The target is a BLUF domain-containing protein from Methyloversatilis thermotolerans.

Target sequence: MIPYQLIYTSTLAPHISPSCVVDIMLASRQKNPERGLTGLLLFDGRHFCQYLEGTRTNVVVMCGLIETDPRHSNFTVLHEGPLLGERLFADWSMAYAPTDGSVFSSFAGLTGPAAVDHLKSLQAALEIEA

Starting nanobody binder, numbered sequentially along the chain: DVQLVESGGGLVQPGGSLRLSCAYSGSTFKIYVVDWYRQAPGKERELVAGIFRNRYPGADSTNYADSVKGRFTISRDSAKNTVYLQMNSLKPEDTAVYYCNANAASLAEIYEYWGQGTQVTVSS

Co-folded model of the target and the binder:
């Protein structure tokens, strides 16, 4: 079975505190390994970008849960499909981006594998949260 | 809660065709993936075909086991809450109990459902 990948962006919902990302990180760090999900979540205080990879079923169903999560809005999938090649991530982790919005602006107009490549290139410049 | 009911199985000669149906009901969960599995006597259950919503570009996507590609077709009729497996050019090795499997989610939880199965026998 070929692994599956998905990348999306979204915006923190109105009246939801940015501190909710701590709860998201702790839950994801515990649950994603159990579900065979690896990837990266970026957060700049306002915007989310997440890349997930794993089995087709687990990625698709998790995407459905994320889409309906009321803590964010403007859920937009930039790319999903079979993962051609090896997993890009060994585990699931989170990183913060600068609060000026520049990282999320850099995704404007990106779709398909280019969006995944862009996220991967940003990882080297970002500090992964423990 | 979700219930899955398979139908359409039966006895057929090699080279023949059957159409299996998986009707699902129970409106509290959103179903994201529907798969057909089969299990022959003394063998492990194996994935045959699957159908799921691809959000980019926003159409149904399908996948097939290599042993059935070109012979089986999975499709969905959303108005009838039913997934179909059209099985053509059937072979004796396709003889098995066929099961419908659905993966759904609600309120941050993931749920898996199975039907009771329908027997397909390709006579020799």
């Amino acid at each position: 079975m070929i692994p599956y990948q998905l990348i999306y962006t979204s915006t923190l919902a109105p009246h939801i505190s940015p501190s909710c990302v701590v709860d998201i990180m702790l839950a994801s760090r515990q649950k994603n390994p159990e579900r065979g999900l690896t990837g990266l979540l970026l957060f700049d205080g306002r915007h989310f970008c997440q890349y997930l990879e794993g089995t087709r079923t687990n990625v698709v169903v998790m995407c459905g849960l994320i889409e309906t999560d009321p803590r964010h809005s403007n859920f937009t999938v930039l790319h999903e499909g079979p993962l051609l090649g090896e997993r890009l991530f060994a585990d699931w982790s989170m990183a913060y981006a600068p609060t000026d919005g520049s990282v999320f602006s850099s995704f404007a107009g990106l779709t398909g594998p280019a969006a995944v490549d862009h996220l991967k290139s940003l990882q080297a410049a970002l500090e992964i949260e423990a | 809660d979700v219930q899955l009911v398979e139908s359409g199985g039966g006895l057929v000669q090699p080279g023949g065709s059957l159409r299996l149906s998986c009707a699902y009901s129970g409106s509290t969960f959103k179903i994201y993936v529907v798969d057909w599995y089969r299990q022959a006597p003394g063998k492990e259950r194996e994935l045959v075909a699957g159908i799921f919503r691809n959000r980019y570009p926003g159409a149904d996507s399908t996948n097939y086991a290599d042993s059935v590609k070109g012979r089986f077709t999975i499709s969905r009729d959303s108005a009838k809450n039913t997934v179909y497996l059209q099985m053509n050019s059937l072979k004796p090795e396709d003889t098995a109990v066929y099961y419908c499997n659905a993966n759904a989610a609600s309120l941050a939880e993931i749920y898996e459902y199975w039907g009771q199965g329908t027997q397909v026998t390709v006579s020799s």

All structures and changes in binding described here are computed predictions, not measurements.

## Trial 1

Do the mutations Y56→E and A108→S leave the binder binding the target better or worse than the starting design?

Result: Better, as predicted, and this variant becomes the working design. In CDR2, Y56 lies against target L78, H79 and T111, with hydrogen bonds to T111 and the E80 backbone, whereas E56 only grazes V77 and E80. In CDR3, position 108 stays at the fringe of target L65 and loses a faint touch on R35. Binder L47 also leaves target M1. These thinner contacts do not explain the gain.

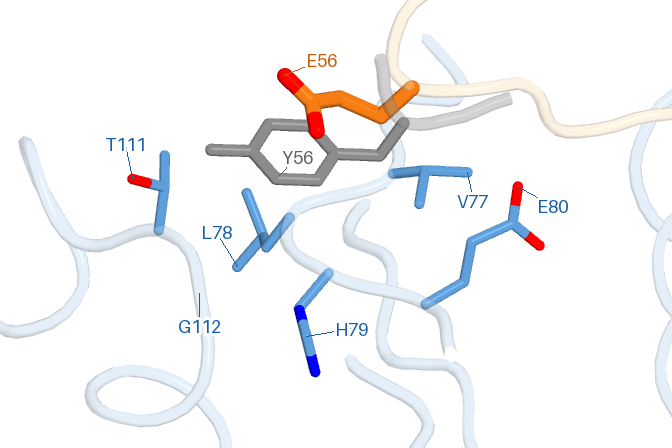
Y56→E near target L78, H79, E80 and T111, with the old side chain gray, the new one orange and target residues blue. These views use one predicted model apiece and draw its polar contacts as dashes; the discussion ignores those that don't recur across predictions.

## Trial 2

Would you rate N103→L as positive, negative or null for affinity?

Result: Strongly negative, by prediction. N103 in CDR3 rests against target T57, and with leucine there the binder has no reliable modelled placement. Leucine is similar in size but lacks the polar amide, so this spot may be poorly suited to a purely hydrophobic side chain. The working design keeps N103.

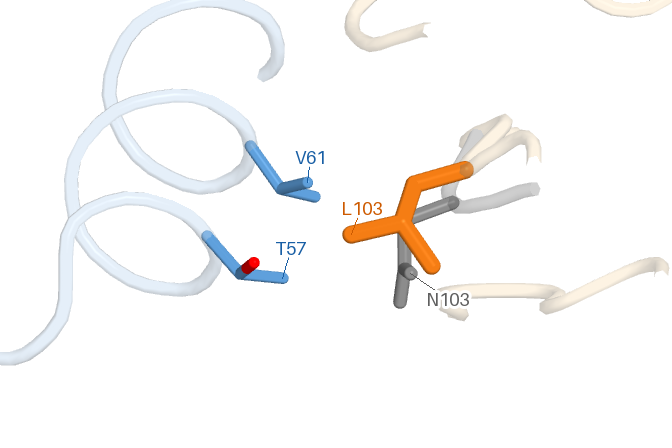
N103→L with target T57 and V61.

## Trial 3

Is a variant with F52→H, L107→G and Y111→A likely to gain or lose affinity?

Result: It is predicted to gain, and all three mutations enter the working design. In CDR2, H52 keeps the phenylalanine's packing against target Y4, R56 and V60, while its ring nitrogens allow hydrogen bonds to Y4 and E80. Binder E56 now lies against target H79, hydrogen bonding to it and to the E80 backbone.

In CDR3, position 107 only skims target L65 and position 111 has no lasting contact, before or after. The new polar bonds are a possible explanation, but no single mutation can take the credit.

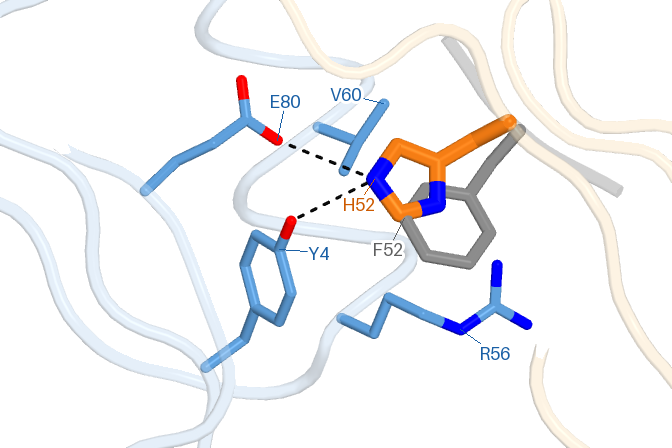
F52→H among target Y4, R56, V60 and E80.

## Trial 4

If you tried R53→L, N54→D and I110→S together, what outcome would you anticipate?

Result: A steep predicted decline, with no dependable binding pose, so none is kept. In the working design, CDR2 residues R53 and N54 sit by target E80, the first only glancingly, while I110 in CDR3 covers target R35, V61 and L65. Removing a positive charge and adding a negative one near E80 could be repulsive, and serine gives up hydrophobic bulk. The two effects cannot be separated here.

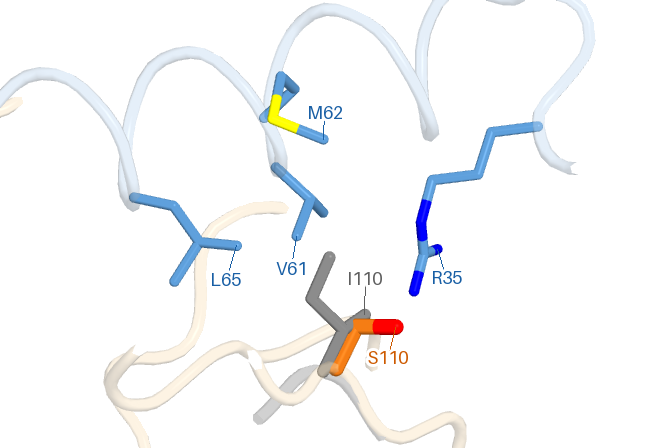
I110→S near target R35, V61 and L65, with the variant laid onto the earlier design's pose.

## Trial 5

Is I110→V an upgrade?

Result: No, more of a sidegrade in predicted binding. Valine, one carbon shorter, still meets target V61 but no longer reaches R35 or L65. Those outer contacts appear to contribute little. The working design retains I110.

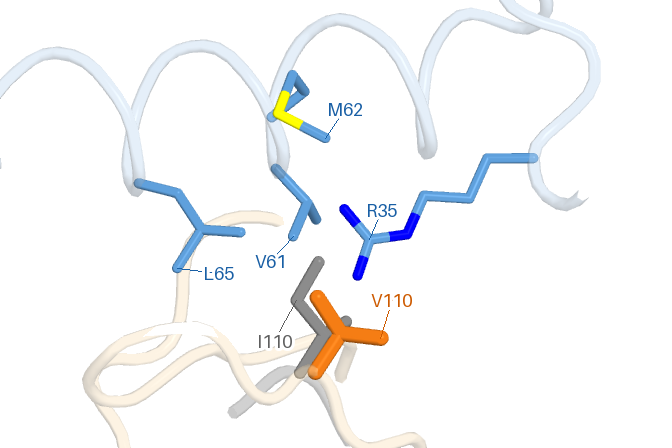
I110→V beside target R35, V61 and L65.

## Trial 6

True or false: compared with the working design, does R55→V change binding very little?

Result: False; modelled binding deteriorates, and R55 stays. This CDR2 arginine lies along target C63, E67 and V77, forms a salt bridge with E67 and bonds to E80 through its backbone. Valine keeps the packing and backbone bond and adds contacts with L6 and F75, but loses the salt bridge.

Its neighbours also loosen: binder H52 loses its bond to target E80, and binder E56 leaves target H79. A side chain that branches so close to the backbone may unsettle the loop.

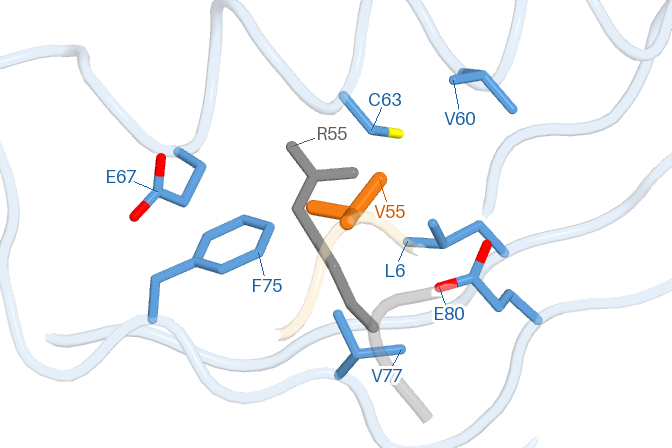
R55→V among target L6, C63, E67, F75, V77 and E80.

## Trial 7

Do Y32→R and G50→Y leave predicted binding better or worse than in the working design?

Result: Much worse, and both are dropped. Y32 in CDR1 normally lies on target V61 and G64, hydrogen bonding to the G64 backbone, while G50 in CDR2 just brushes target R56. The variant sits differently: R32 forms a salt bridge with target E80, and Y50 meets H79, G81, P82 and L84.

Binder H52 loses its packing on target Y4 and R56, and binder N54 leaves E80. The new contacts apparently cannot replace the original fit, which either mutation might have disrupted.

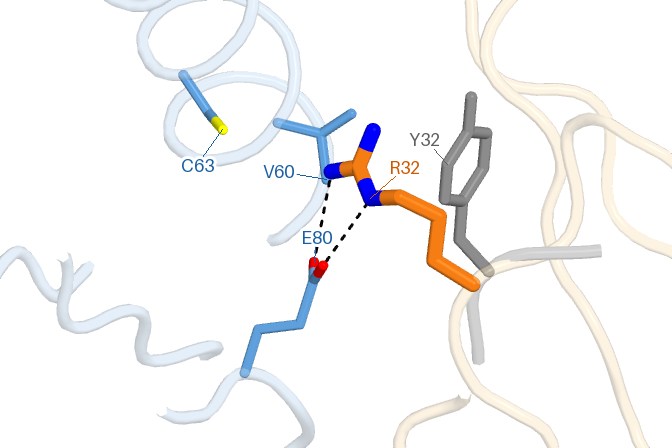
Y32→R with target V60, C63 and E80, the old binder laid onto the new pose.

## Trial 8

Would you rate D35→Y, R53→Y and E109→D together as positive, negative or null for affinity?

Result: Strongly negative, by prediction; no convincing pose emerges, and the working design stands. D35 in CDR1 makes a salt bridge with target R56, which a bulky, neutral tyrosine cannot reproduce. Binder R53 and E109 have only marginal contact with target E80 and L65, respectively. That makes D35→Y the main suspect, though it is not tested alone.

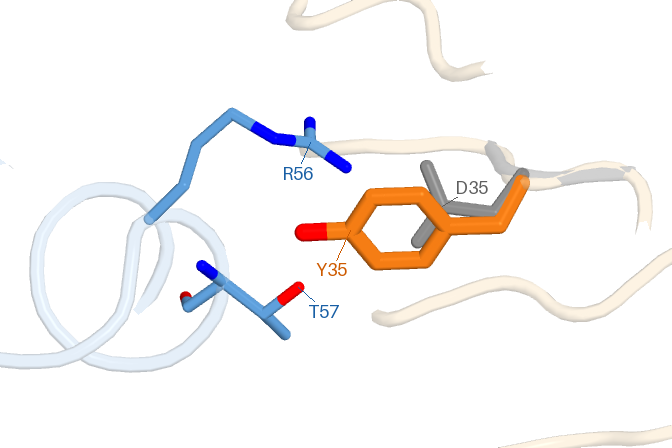
D35→Y near target R56 and T57, with the variant laid onto the earlier design's pose.

## Trial 9

Is a variant with R53→K and N54→R likely to gain or lose affinity?

Result: It is predicted to lose affinity, so neither mutation is adopted. K53 gives up the arginine's faint contact with target E80. R54 still lies against E80 and adds a hydrogen bond to its backbone, but forms no salt bridge. Binder H52 gains a bond to target R56, while binder E56 loses its hold on target H79. The longer side chain at 54 may rearrange CDR2 at a net cost.

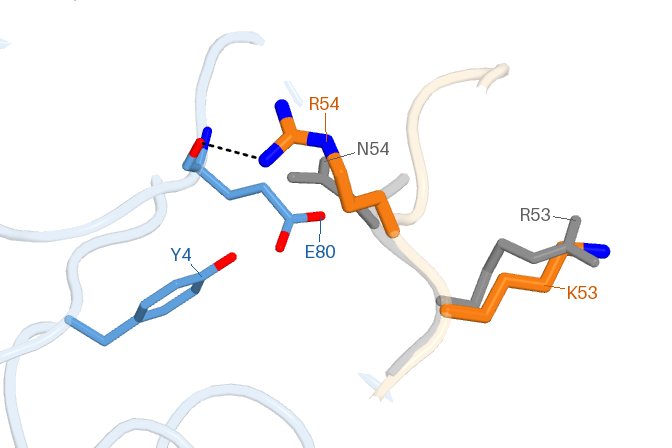
N54→R and R53→K near target Y4 and E80.

## Trial 10

If you tried R55→N with I110→Q, what outcome would you anticipate?

Result: Essentially no predicted change, and the working design is unaltered. N55 keeps the contact with target V77 and the backbone bond to E80, but leaves C63 and E67. Q110 still lies on target V61 and L65, losing only R35. Unless the two mutations offset each other, the E67 salt bridge is dispensable, and its loss alone would not explain the valine result.

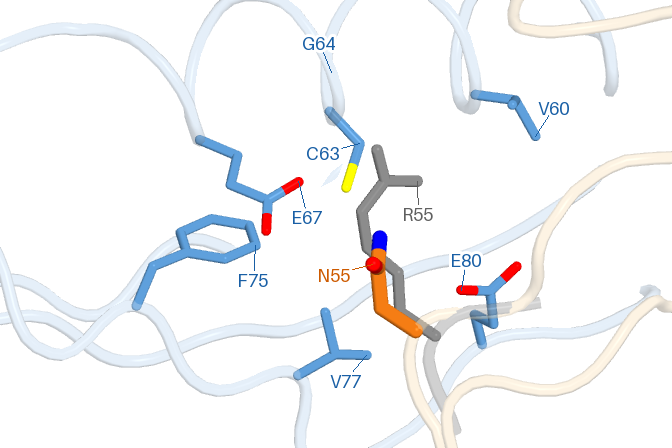
R55→N near target C63, E67, V77 and E80.

## Trial 11

Is P57→I an upgrade?

Result: Yes, a predicted upgrade, and I57 joins the working design. Neither side chain at this CDR2 position makes lasting contact with the target, so contacts do not explain the gain. Replacing proline frees the backbone, which may help the adjacent interface residues settle.

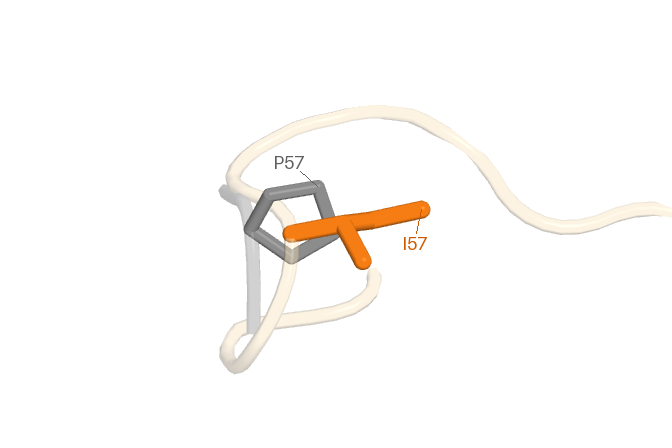
P57→I, with no target residue close enough to be drawn.

## Trial 12

True or false: do E56→F and I110→Q together change binding very little?

Result: True, as modelled, and neither is carried forward. F56 loses the glutamate's hydrogen bonds to target H79 and the E80 backbone, but keeps the packing on L78 and H79 and extends to T111 and G112. Broader packing may compensate for the polar bonds. Q110 meets target V61 and L65, just as isoleucine does in the current working design.

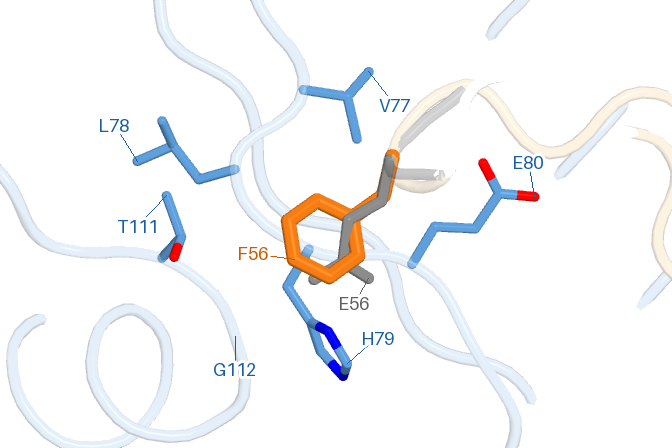
E56→F beside target L78, H79, E80, T111 and G112.

## Trial 13

Does I51→Y leave the binder binding better or worse than the working design?

Result: Neither; predicted binding looks about equal, and I51 remains. Both side chains at this CDR2 position only graze target R56, so the ring adds no useful contact. Binder framework residue N63 loses its hydrogen bond to R56, apparently at little cost.

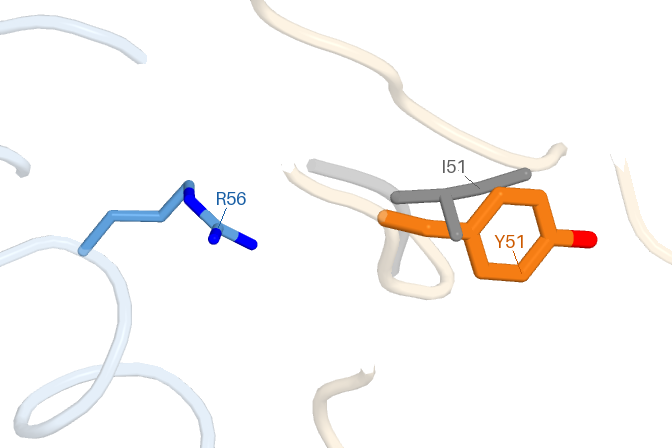
I51→Y near target R56.

## Trial 14

Would you rate V33→D as positive, negative or null for affinity?

Result: Negative, by prediction, so V33 is retained. This CDR1 valine makes a hydrophobic contact with target V60. Aspartate abandons it for a salt bridge with target R56, while binder D35 loses its own bridge to that arginine.

Binder Y32 moves from target V61 to V60 and bonds to E67, binder R53 gains a backbone bond to R56, and binder H52 loses its bond to target Y4. The new charge seems merely to replace an existing pairing while sacrificing nonpolar packing.

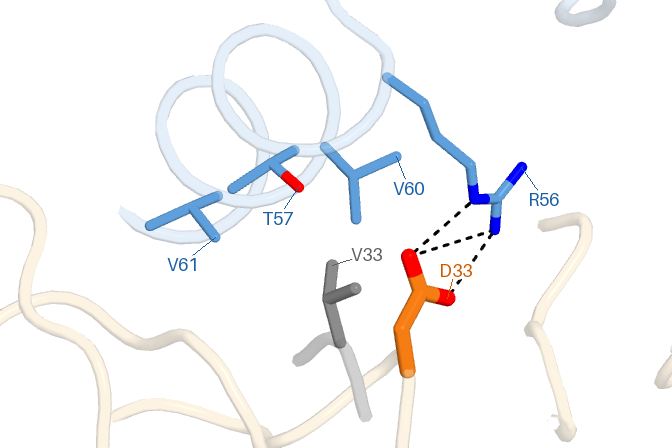
V33→D near target R56, T57, V60 and V61.

## Trial 15

Is a variant with Y32→D and N103→R likely to gain or lose affinity?

Result: It is expected to lose affinity and is set aside. Y32 covers target V61 and G64, whereas the short, charged D32 only skims V60, V61 and G64. R103 keeps the contact with target T57 and reaches V61, as binder V33 now does too. These additions may not make up for the missing ring, though the arginine could carry its own cost.

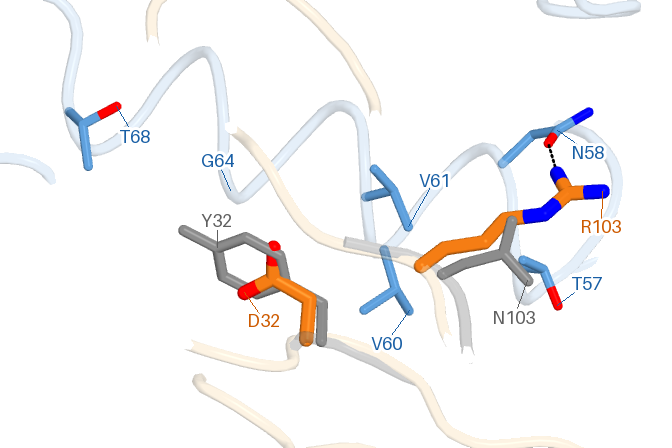
Y32→D and N103→R near target T57, V60, V61 and G64.

## Trial 16

If you tried H52→F with I110→V, what outcome would you anticipate?

Result: Essentially no change in computed binding, so H52 and I110 stay. F52 packs against target Y4, R56 and V60 without the histidine's hydrogen bonds. V110 keeps target V61 but loses L65, and binder N63 stops packing against R56. Since I110→V was neutral alone, ring packing seems to matter more at 52 than hydrogen bonding, which weakens the case for those bonds explaining trial 3.

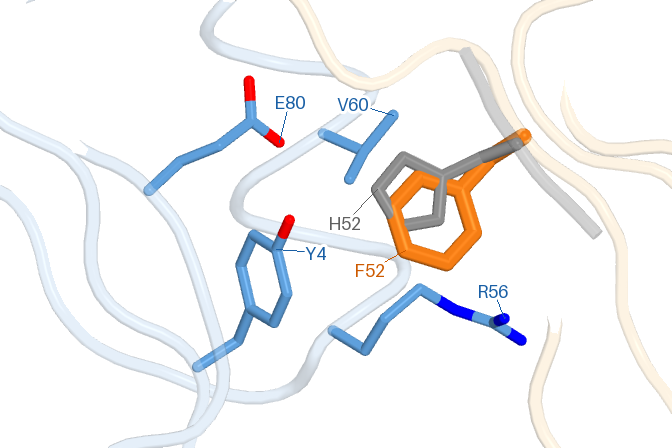
H52→F among target Y4, R56, V60 and E80.

## Trial 17

Is R55→L an upgrade?

Result: No, a predicted sidegrade, and R55 is kept. Like asparagine, leucine preserves the contact with target V77 and the backbone bond to E80 while giving up C63 and E67. This single mutation supports the idea that the salt bridge is optional. Of the residues tried here, only valine branches right beside the backbone, so shape may explain its penalty better than charge does.

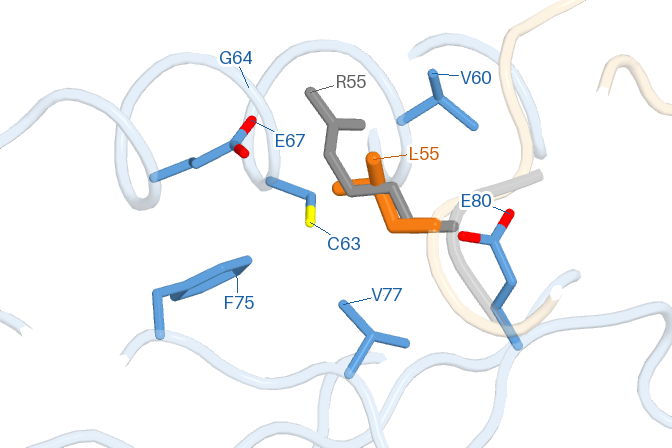
R55→L near target C63, E67, V77 and E80.

## What the predictions favor

The best design overall comes from trial 11 and carries F52→H, Y56→E, P57→I, L107→G, A108→S and Y111→A. Its modelled interface is confident, and its predicted binding is far better than the starting design's.

Final sequence: DVQLVESGGGLVQPGGSLRLSCAYSGSTFKIYVVDWYRQAPGKERELVAGIHRNREIGADSTNYADSVKGRFTISRDSAKNTVYLQMNSLKPEDTAVYYCNANAASGSEIAEYWGQGTQVTVSS

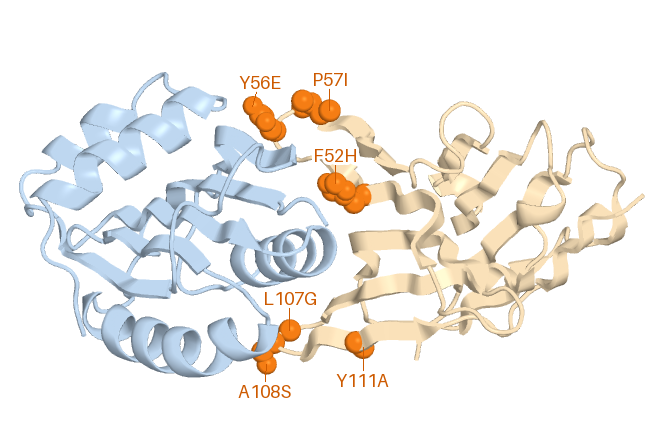
The whole final complex, with the target pale blue, the binder pale orange and side chains that differ from the start as orange spheres.

On the target helix spanning R56 to L65, the predictions favor an aromatic Y32 over V61 and G64, a nonpolar V33 against V60, an acidic D35 paired with R56, and a small polar N103 at T57. Binder position 110, beside target V61, is more forgiving, accepting isoleucine, valine or glutamine.

In CDR2, they favor a histidine or phenylalanine ring at 52 against target Y4, R56 and V60, with N54 beside target E80. Position 55 keeps its V77 contact and backbone bond to E80 with arginine, leucine or asparagine. Position 56 can meet target L78 and H79 with glutamate or phenylalanine, and isoleucine is preferred to proline at 57.

The clearest things to avoid in the binder are aspartate at 33, valine at 55 and leucine at 103. Charges at 32, tyrosine at 35 or 50, and changes to R53 and N54 are also suspect, although they are tested only in combinations. An added salt bridge or hydrogen bond is not favored when it displaces contacts already in place.